# Designing a nanobody against a Rhodococcus DUF3263 protein

The target is a DUF3263 domain-containing protein from Rhodococcus.

Target sequence: MMNDSIIEDARILEYARRWLPYGGGNSGDLLVEFGMTPACYVARLGKILDGLAARHLEPHVRTQLREFVTNHAHRAR

Starting nanobody, numbered sequentially along the chain: EVQLVESGGGLVQPGGSLRLSCAASGFSITDYIMAWYRQAPGKGRELVAGITSGDLAFYADSVKGRFTISRDNAKNTLYLQMNSLRPEDTAVYYCAAFTLPGYPGGRNEKYWGQGTLVTVSS

In silico complex, binder last:
């Protein structure tokens, strides 16, 4: 079975890694690139970190992304 | 013109090894998520392995620990090292490229090679 959701998860993860040093990206880009609100993006990123696309992610990067998710999980502004 | 050309397929005994190559032209593989898919007879095409920029690799559970995806950016070439091959790994293997987010052109573009046949048989 073709698993296109893993490729999309990998795209989201790459965006998150790229923009983490700059505060995690912007809401306009998330809507245009992924069709997501900031809240949906943060929730989806949390699930991705526990999934196949992130399984081999460097521990330091995983920790930084997990902190980002935790810090923004209550709401996106 | 974008092209992906796979090579390295062949006939191998169970337990053997093969290394697949995918030479890309018309684009830089560092701007894409690169992946290997396979299609066994009578089955759908399935993800085998993928790699993002920065060397983040991911694998289907069925090949984890046996297959290694890698890239050589200077040669613009993607590789799949396949070890401990089993008859169920028999398939046509395809190289694929998917756009990275945030790049203005080709956000929904994906490219496929023609495939290379791997047969694992006694």
């Amino acid at each position: 079975m073709m698993n296109d959701s893993i490729i999309e998860d990998a795209r989201i993860l790459e965006y998150a890694r790229r923009w983490l040093p700059y505060g995690g990206g912007n809401s306009g880009d998330l809507l245009v690139e992924f069709g997501m609100t900031p809240a949906c993006y943060v929730a989806r990123l949390g699930k991705i970190l526990d999934g196949l696309a992130a399984r081999h992610l460097e521990p330091h990067v995983r920790t930084q992304l997990r902190e980002f998710v935790t810090n923004h999980a209550h709401r996106a502004r | 013109e974008v092209q992906l050309v796979e090579s390295g397929g062949g006939l191998v005994q169970p337990g053997g090894s093969l290394r697949l190559s995918c030479a890309a032209s018309g684009f830089s593989i560092t701007d894409y998520i690169m992946a290997w898919y396979r299609q066994a007879p009578g089955k759908g095409r399935e993800l085998v392995a993928g790699i993002t920029s920065g060397d983040l690799a991911f694998y289907a559970d069925s090949v984890k620990g046996r297959f290694t995806i890698s890239r050589d950016n200077a040669k613009n070439t993607l590789y799949l090292q396949m070890n401990s091959l089993r008859p169920e790994d028999t398939a046509v293997y395809y190289c694929a490229a998917f756009t990275l987010p945030g790049y203005p052109g080709g956000r929904n573009e994906k490219y496929w090679g023609q495939g290379t046949l791997v047969t694992v048989s006694s």

All structures and binding outcomes here are computed predictions, with no measurements behind them.

## Design 1

What do S53K and R107Y do to the starting nanobody?

The design ranks worse and is dropped. Binder Ser53 in CDR2 originally hydrogen-bonds to target Glu14, while Arg107 in CDR3 grazes target Arg11 and Glu33. Lysine might seem to suit a glutamate, but no reliable binding pose emerges.

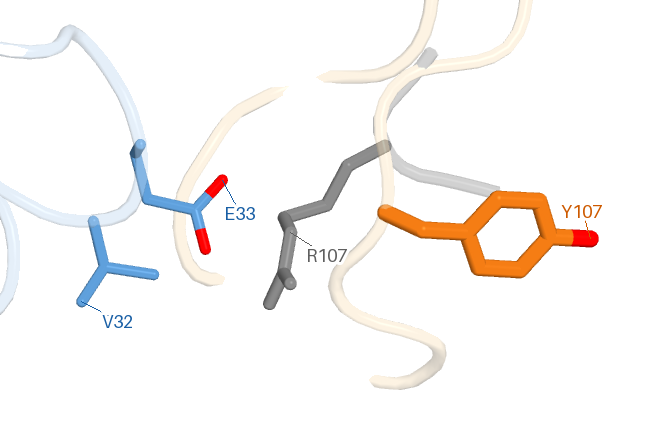
R107Y near target Val32 and Glu33, with the old side chain gray, the new one orange and target residues blue. Dashes in these pictures mark polar contacts in a single prediction; the text goes by what most predictions agree on, which may be fewer bonds.

## Design 2

Does removing a methyl group with T52S matter?

Yes, the modelled interface improves, and this becomes the parent sequence. In CDR2, Thr52 brushes target Ala10, Glu14 and Arg17, whereas serine brushes only Arg17. These faint contacts do not explain the gain.

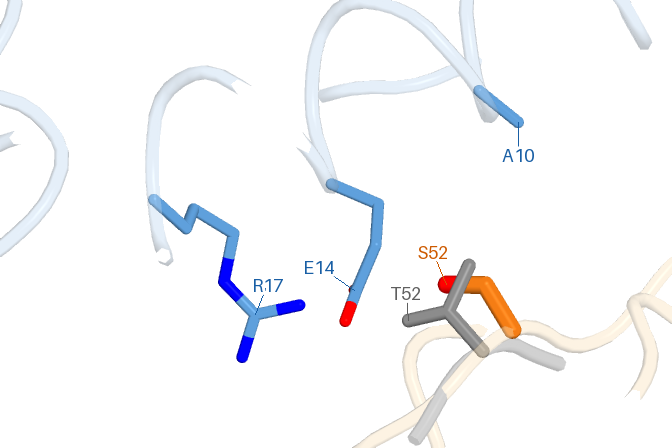
T52S beside target Ala10, Glu14 and Arg17.

## Design 3

How does CDR3 respond to G102D and R107Q?

The result is a far poorer predicted binder, so the parent sequence stays. Its Gly102 backbone and Arg107 both hydrogen-bond to target Glu33; the variant cannot be placed confidently. Adding negative charge and removing positive charge beside a glutamate may be unfavorable.

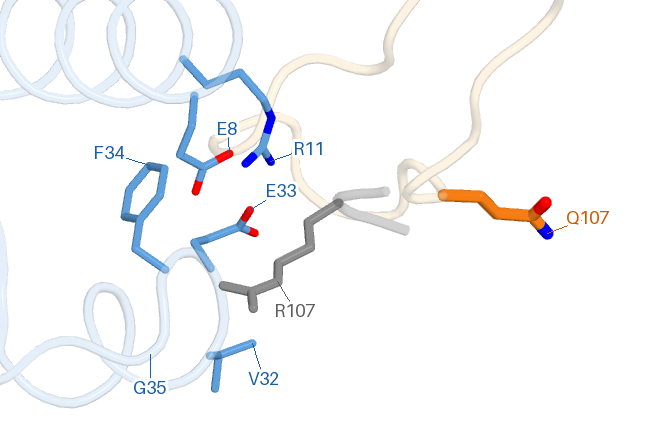
R107Q overlaid on the parent pose, near target Arg11, Val32 and Glu33.

## Design 4

What happens with F58L and G102E?

The modelled interface deteriorates sharply, and neither is kept. Phe58 in CDR2 normally rests against target Ile6, Ile7, Ala10 and Ala53. Leucine may cover this nonpolar patch less fully, and Glu102 may repel target Glu33, but the new pose is too uncertain to tell.

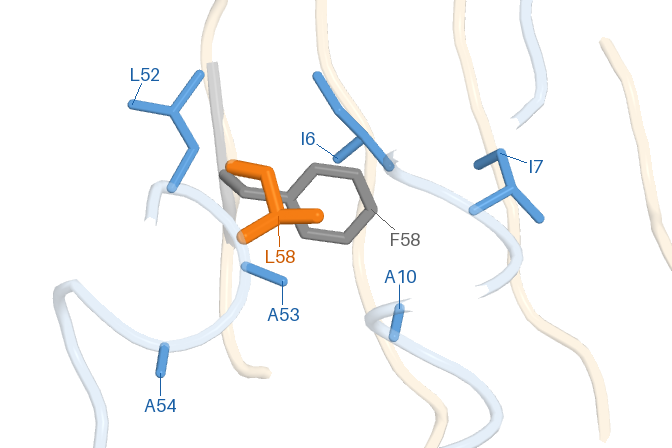
F58L overlaid on the parent pose, among target Ile6, Ile7, Ala10 and Ala53.

## Design 5

How do the hydrophobic CDR2 substitutions S53I and A57L fare?

They rank far worse and are discarded. Binder Ser53 hydrogen-bonds to target Glu14 and, through its backbone, Arg17, while Ala57 hardly reaches target His56. The variant has no dependable pose, possibly because isoleucine lacks serine's hydroxyl.

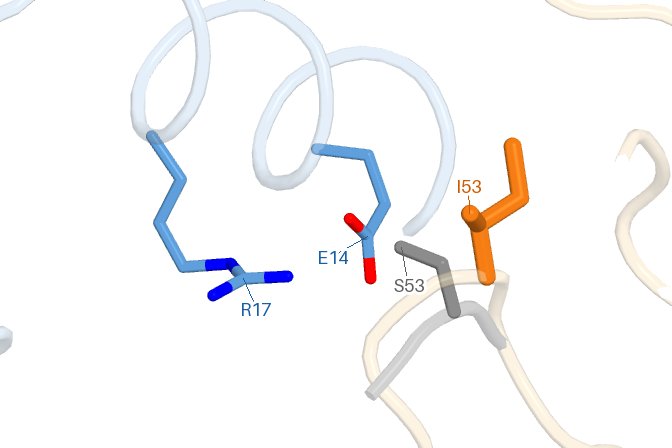
S53I with target Glu14 and Arg17.

## Design 6

What about A57F in CDR2 with T99L in CDR3?

This is a far better predicted binder and becomes the parent sequence. Phe57 lies against target His56, which alanine only skims, and Leu99 retains the backbone hydrogen bond to target Arg11. Binder Ser52 and Gly54 take over Ser53's bonds to target Glu14 and Arg17. The added aromatic packing plausibly helps, though neither substitution is tested alone.

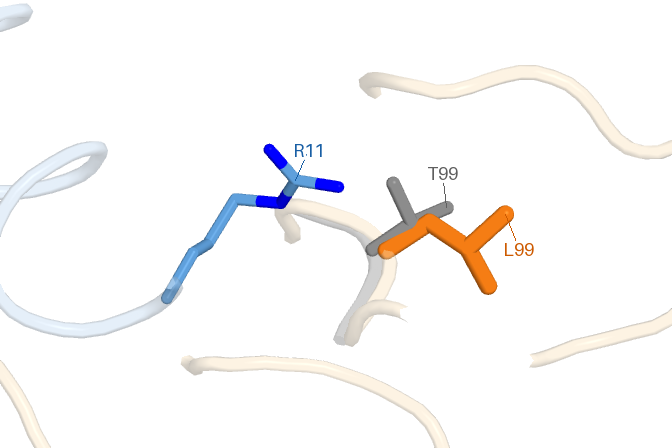
T99L next to target Arg11.

## Design 7

What follows from I33Q and A35V in CDR1?

The design ranks far worse, leaving the parent sequence unchanged. Binder Ile33 sits against target Ala10 and Arg11, and Ala35 lightly touches target Ile7. No convincing pose remains after the change; a polar amide or extra bulk may fit poorly against this helix.

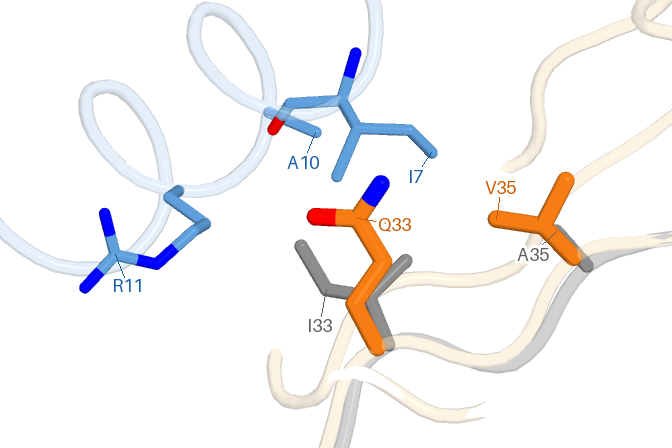
I33Q and A35V overlaid on the parent pose, by target Ile7, Ala10 and Arg11.

## Design 8

How do L56I in CDR2 and Y103R in CDR3 compare with the parent sequence?

The modelled interface improves, and both carry forward. Leu56 contacts target Ala10, Leu13 and Glu14; isoleucine gives up Ala10 but reaches target Arg17 and Leu57. Tyr103 has no stable partner, and its replacement lies near the like-charged target Arg18. That seems unhelpful, so repacking or the restored bond from binder Ser53 to target Glu14 may explain the gain.

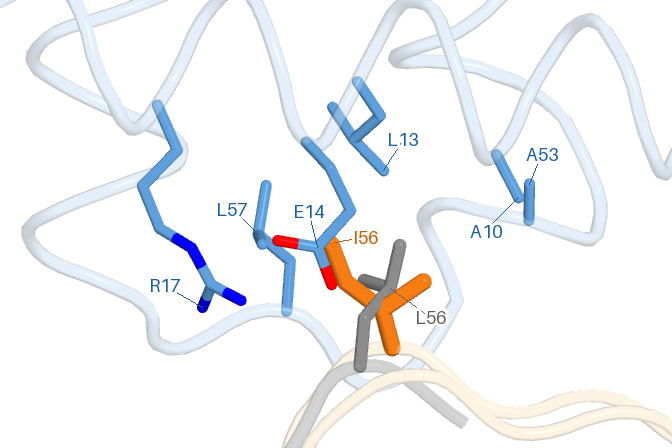
L56I among target Ala10, Leu13, Glu14, Arg17 and Leu57.

## Design 9

What is the effect of I33L with I56F?

The pair makes a far poorer predicted binder and is set aside. Leu33 keeps target Ala10 but loses Ile7 and Arg11. Phe56 still meets target Leu13, Glu14 and Arg17 but loses Leu57, whose backbone bond to binder Asp55 also disappears. The ring may push CDR2 away from that target loop.

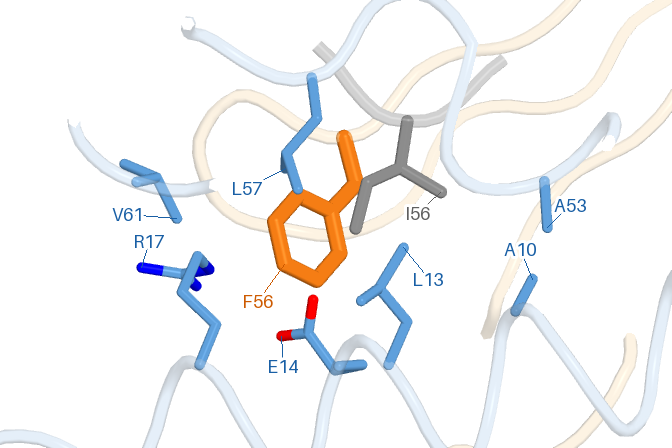
I56F among target Leu13, Glu14, Arg17 and Leu57.

## Design 10

And if I33L is paired with S52V?

This design ranks better and becomes the parent sequence. Leu33 retains only target Ile7. Val52 gives up serine's hydrogen bond to target Glu14 but stays against that residue, which now forms a salt bridge with binder Arg103. Binder Pro101 gains a backbone hydrogen bond to target Arg18. Valine may free the glutamate for a charged partner, although its contribution is not isolated.

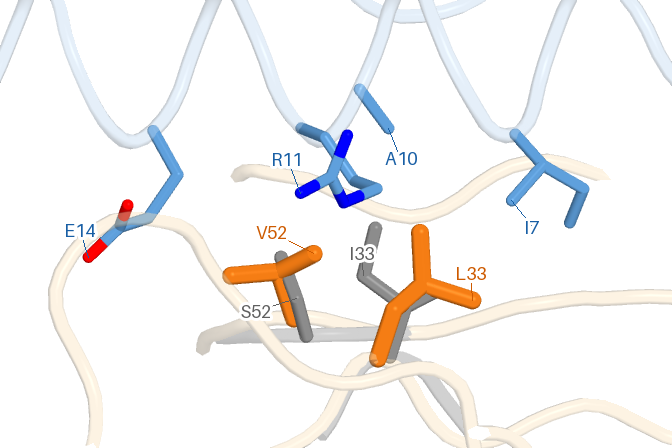
I33L and S52V with target Ile7, Ala10, Arg11 and Glu14.

## Design 11

Where does the reversal L33I, together with G102R, lead?

The modelled interface deteriorates greatly, so the parent sequence stands. Ile33 regains target Ala10 and Arg11, but Arg102 loses glycine's backbone bond to target Glu33 and approaches positive Arg18 on the target. Binder Arg103 also loses its salt bridge, making disruption of CDR3 the likelier cause.

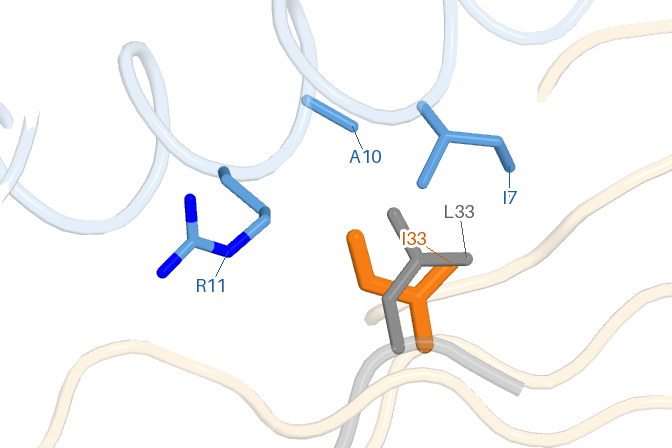
L33I facing target Ile7, Ala10 and Arg11.

## Design 12

How does the nanobody take S53W and L99D?

It ranks far worse, and both are dropped. In the parent sequence, Ser53 hydrogen-bonds to target Arg17 and the Leu99 backbone to target Arg11. Aspartate could in principle pair with arginine, yet no trustworthy pose appears. Tryptophan's bulk or the cost of burying a charge may be responsible.

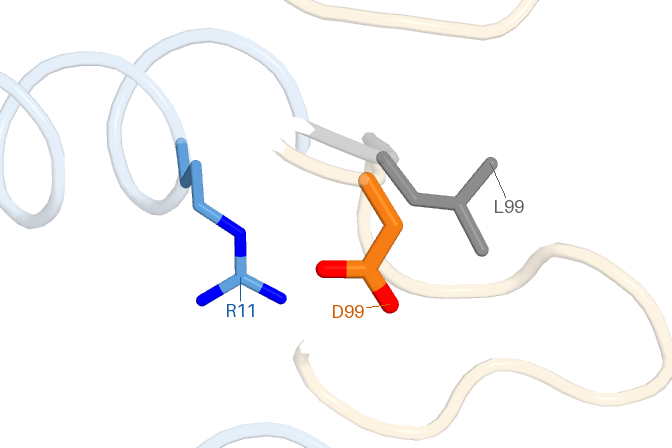
L99D beside target Arg11.

## Design 13

What do F57N and G102H bring?

They give a far poorer predicted binder and are not retained. Asn57 trades ring packing on target His56 for hydrogen bonds to it. His102 leans on target Arg18 instead of bonding to Glu33, and binder Arg103 loses its salt bridge to target Glu14. The new contacts apparently cannot offset those losses.

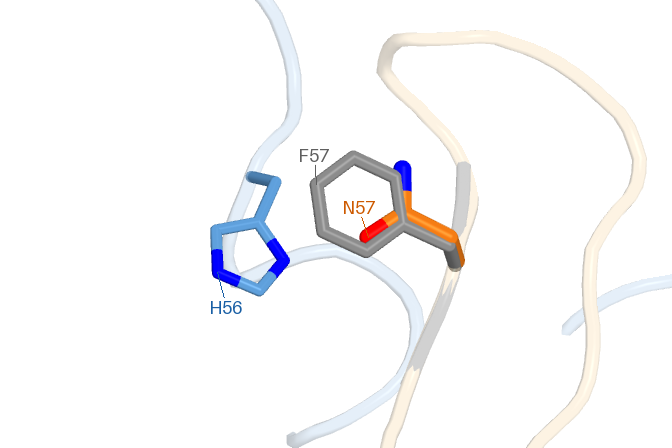
F57N beside target His56.

## Design 14

What if I56L and F57A restore the starting residues there?

The design ranks far worse and is discarded. Binder Ile56 nestles against target Leu13 and Leu57, and Phe57 against target His56; the reverted design cannot be positioned reliably. This suggests that the CDR2 pair matters, without separating their roles.

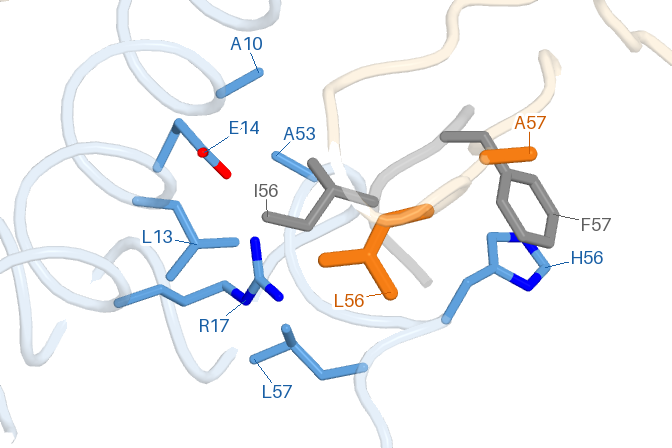
I56L and F57A near target Leu13, His56 and Leu57.

## Design 15

How do S53Q and R107W affect the complex?

The modelled interface deteriorates severely, and the parent sequence is kept. Gln53 loses serine's bond to target Arg17 and only grazes Glu14. Trp107 finds no lasting partner, whereas arginine touches target Val32. The nanobody shifts and its Asp55 releases target Leu57, suggesting a loosened CDR2 anchor.

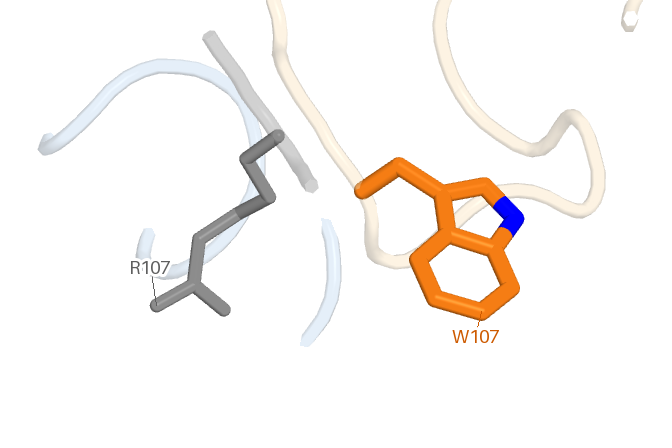
R107W with the parent binder overlaid on the new pose and no target residue near enough to draw.

## Design 16

What comes of D55A and F57Y in CDR2?

The design ranks about the same and does not replace the parent sequence. Ala55 loses the salt bridge to target Arg17 and the contacts with Glu58, but keeps the backbone bond to target Leu57. Tyr57 stays against target His56 and adds a backbone hydrogen bond. Either gains balance losses, or the aspartate side chain contributes little.

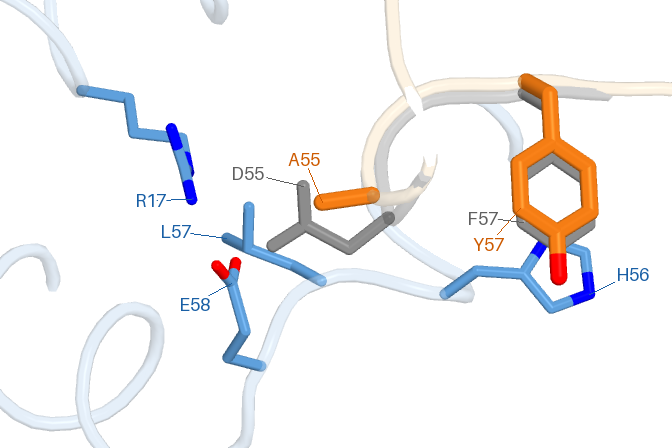
D55A and F57Y with target Arg17, His56, Leu57 and Glu58.

## What the predictions favor

Design 10 is the best overall and a far better predicted binder than the start. It carries I33L, T52V, L56I, A57F, T99L and Y103R.

Final sequence: EVQLVESGGGLVQPGGSLRLSCAASGFSITDYLMAWYRQAPGKGRELVAGIVSGDIFFYADSVKGRFTISRDNAKNTLYLQMNSLRPEDTAVYYCAAFLLPGRPGGRNEKYWGQGTLVTVSS

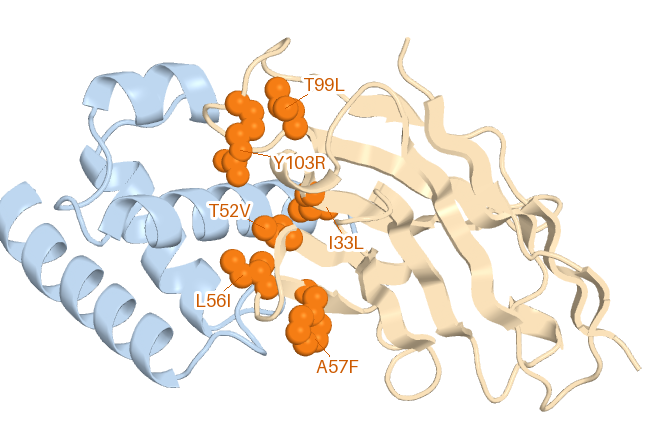
The final complex, with the target pale blue, the binder pale orange and side chains that differ from the start as orange spheres.

The predictions favor nonpolar cover for the target's N-terminal region: binder Leu33, Leu47 and Phe98 meet target Ile7, and Phe58 meets target Met2, Ile6 and Leu52. In CDR2, they favor valine at 52 against target Glu14, isoleucine at 56 against target Leu13 and Leu57, and an aromatic ring at 57 against target His56. At binder position 55, the backbone bond appears more important than the charge.

Polar contacts complete the modelled interface: binder Ser53 bonds to target Arg17, Arg103 pairs with target Glu14, and the backbones of Leu99, Pro101 and Gly102 bond to target Arg11, Arg18 and Glu33, respectively.

Every design replacing binder Ser53, Gly102 or Arg107 ranks worse, though always with a second substitution present. With that caution, the predictions favor keeping 53 and 102 small, retaining arginine at 107, and avoiding a polar residue at 33, a bulky ring at 56 or loss of the ring at 57.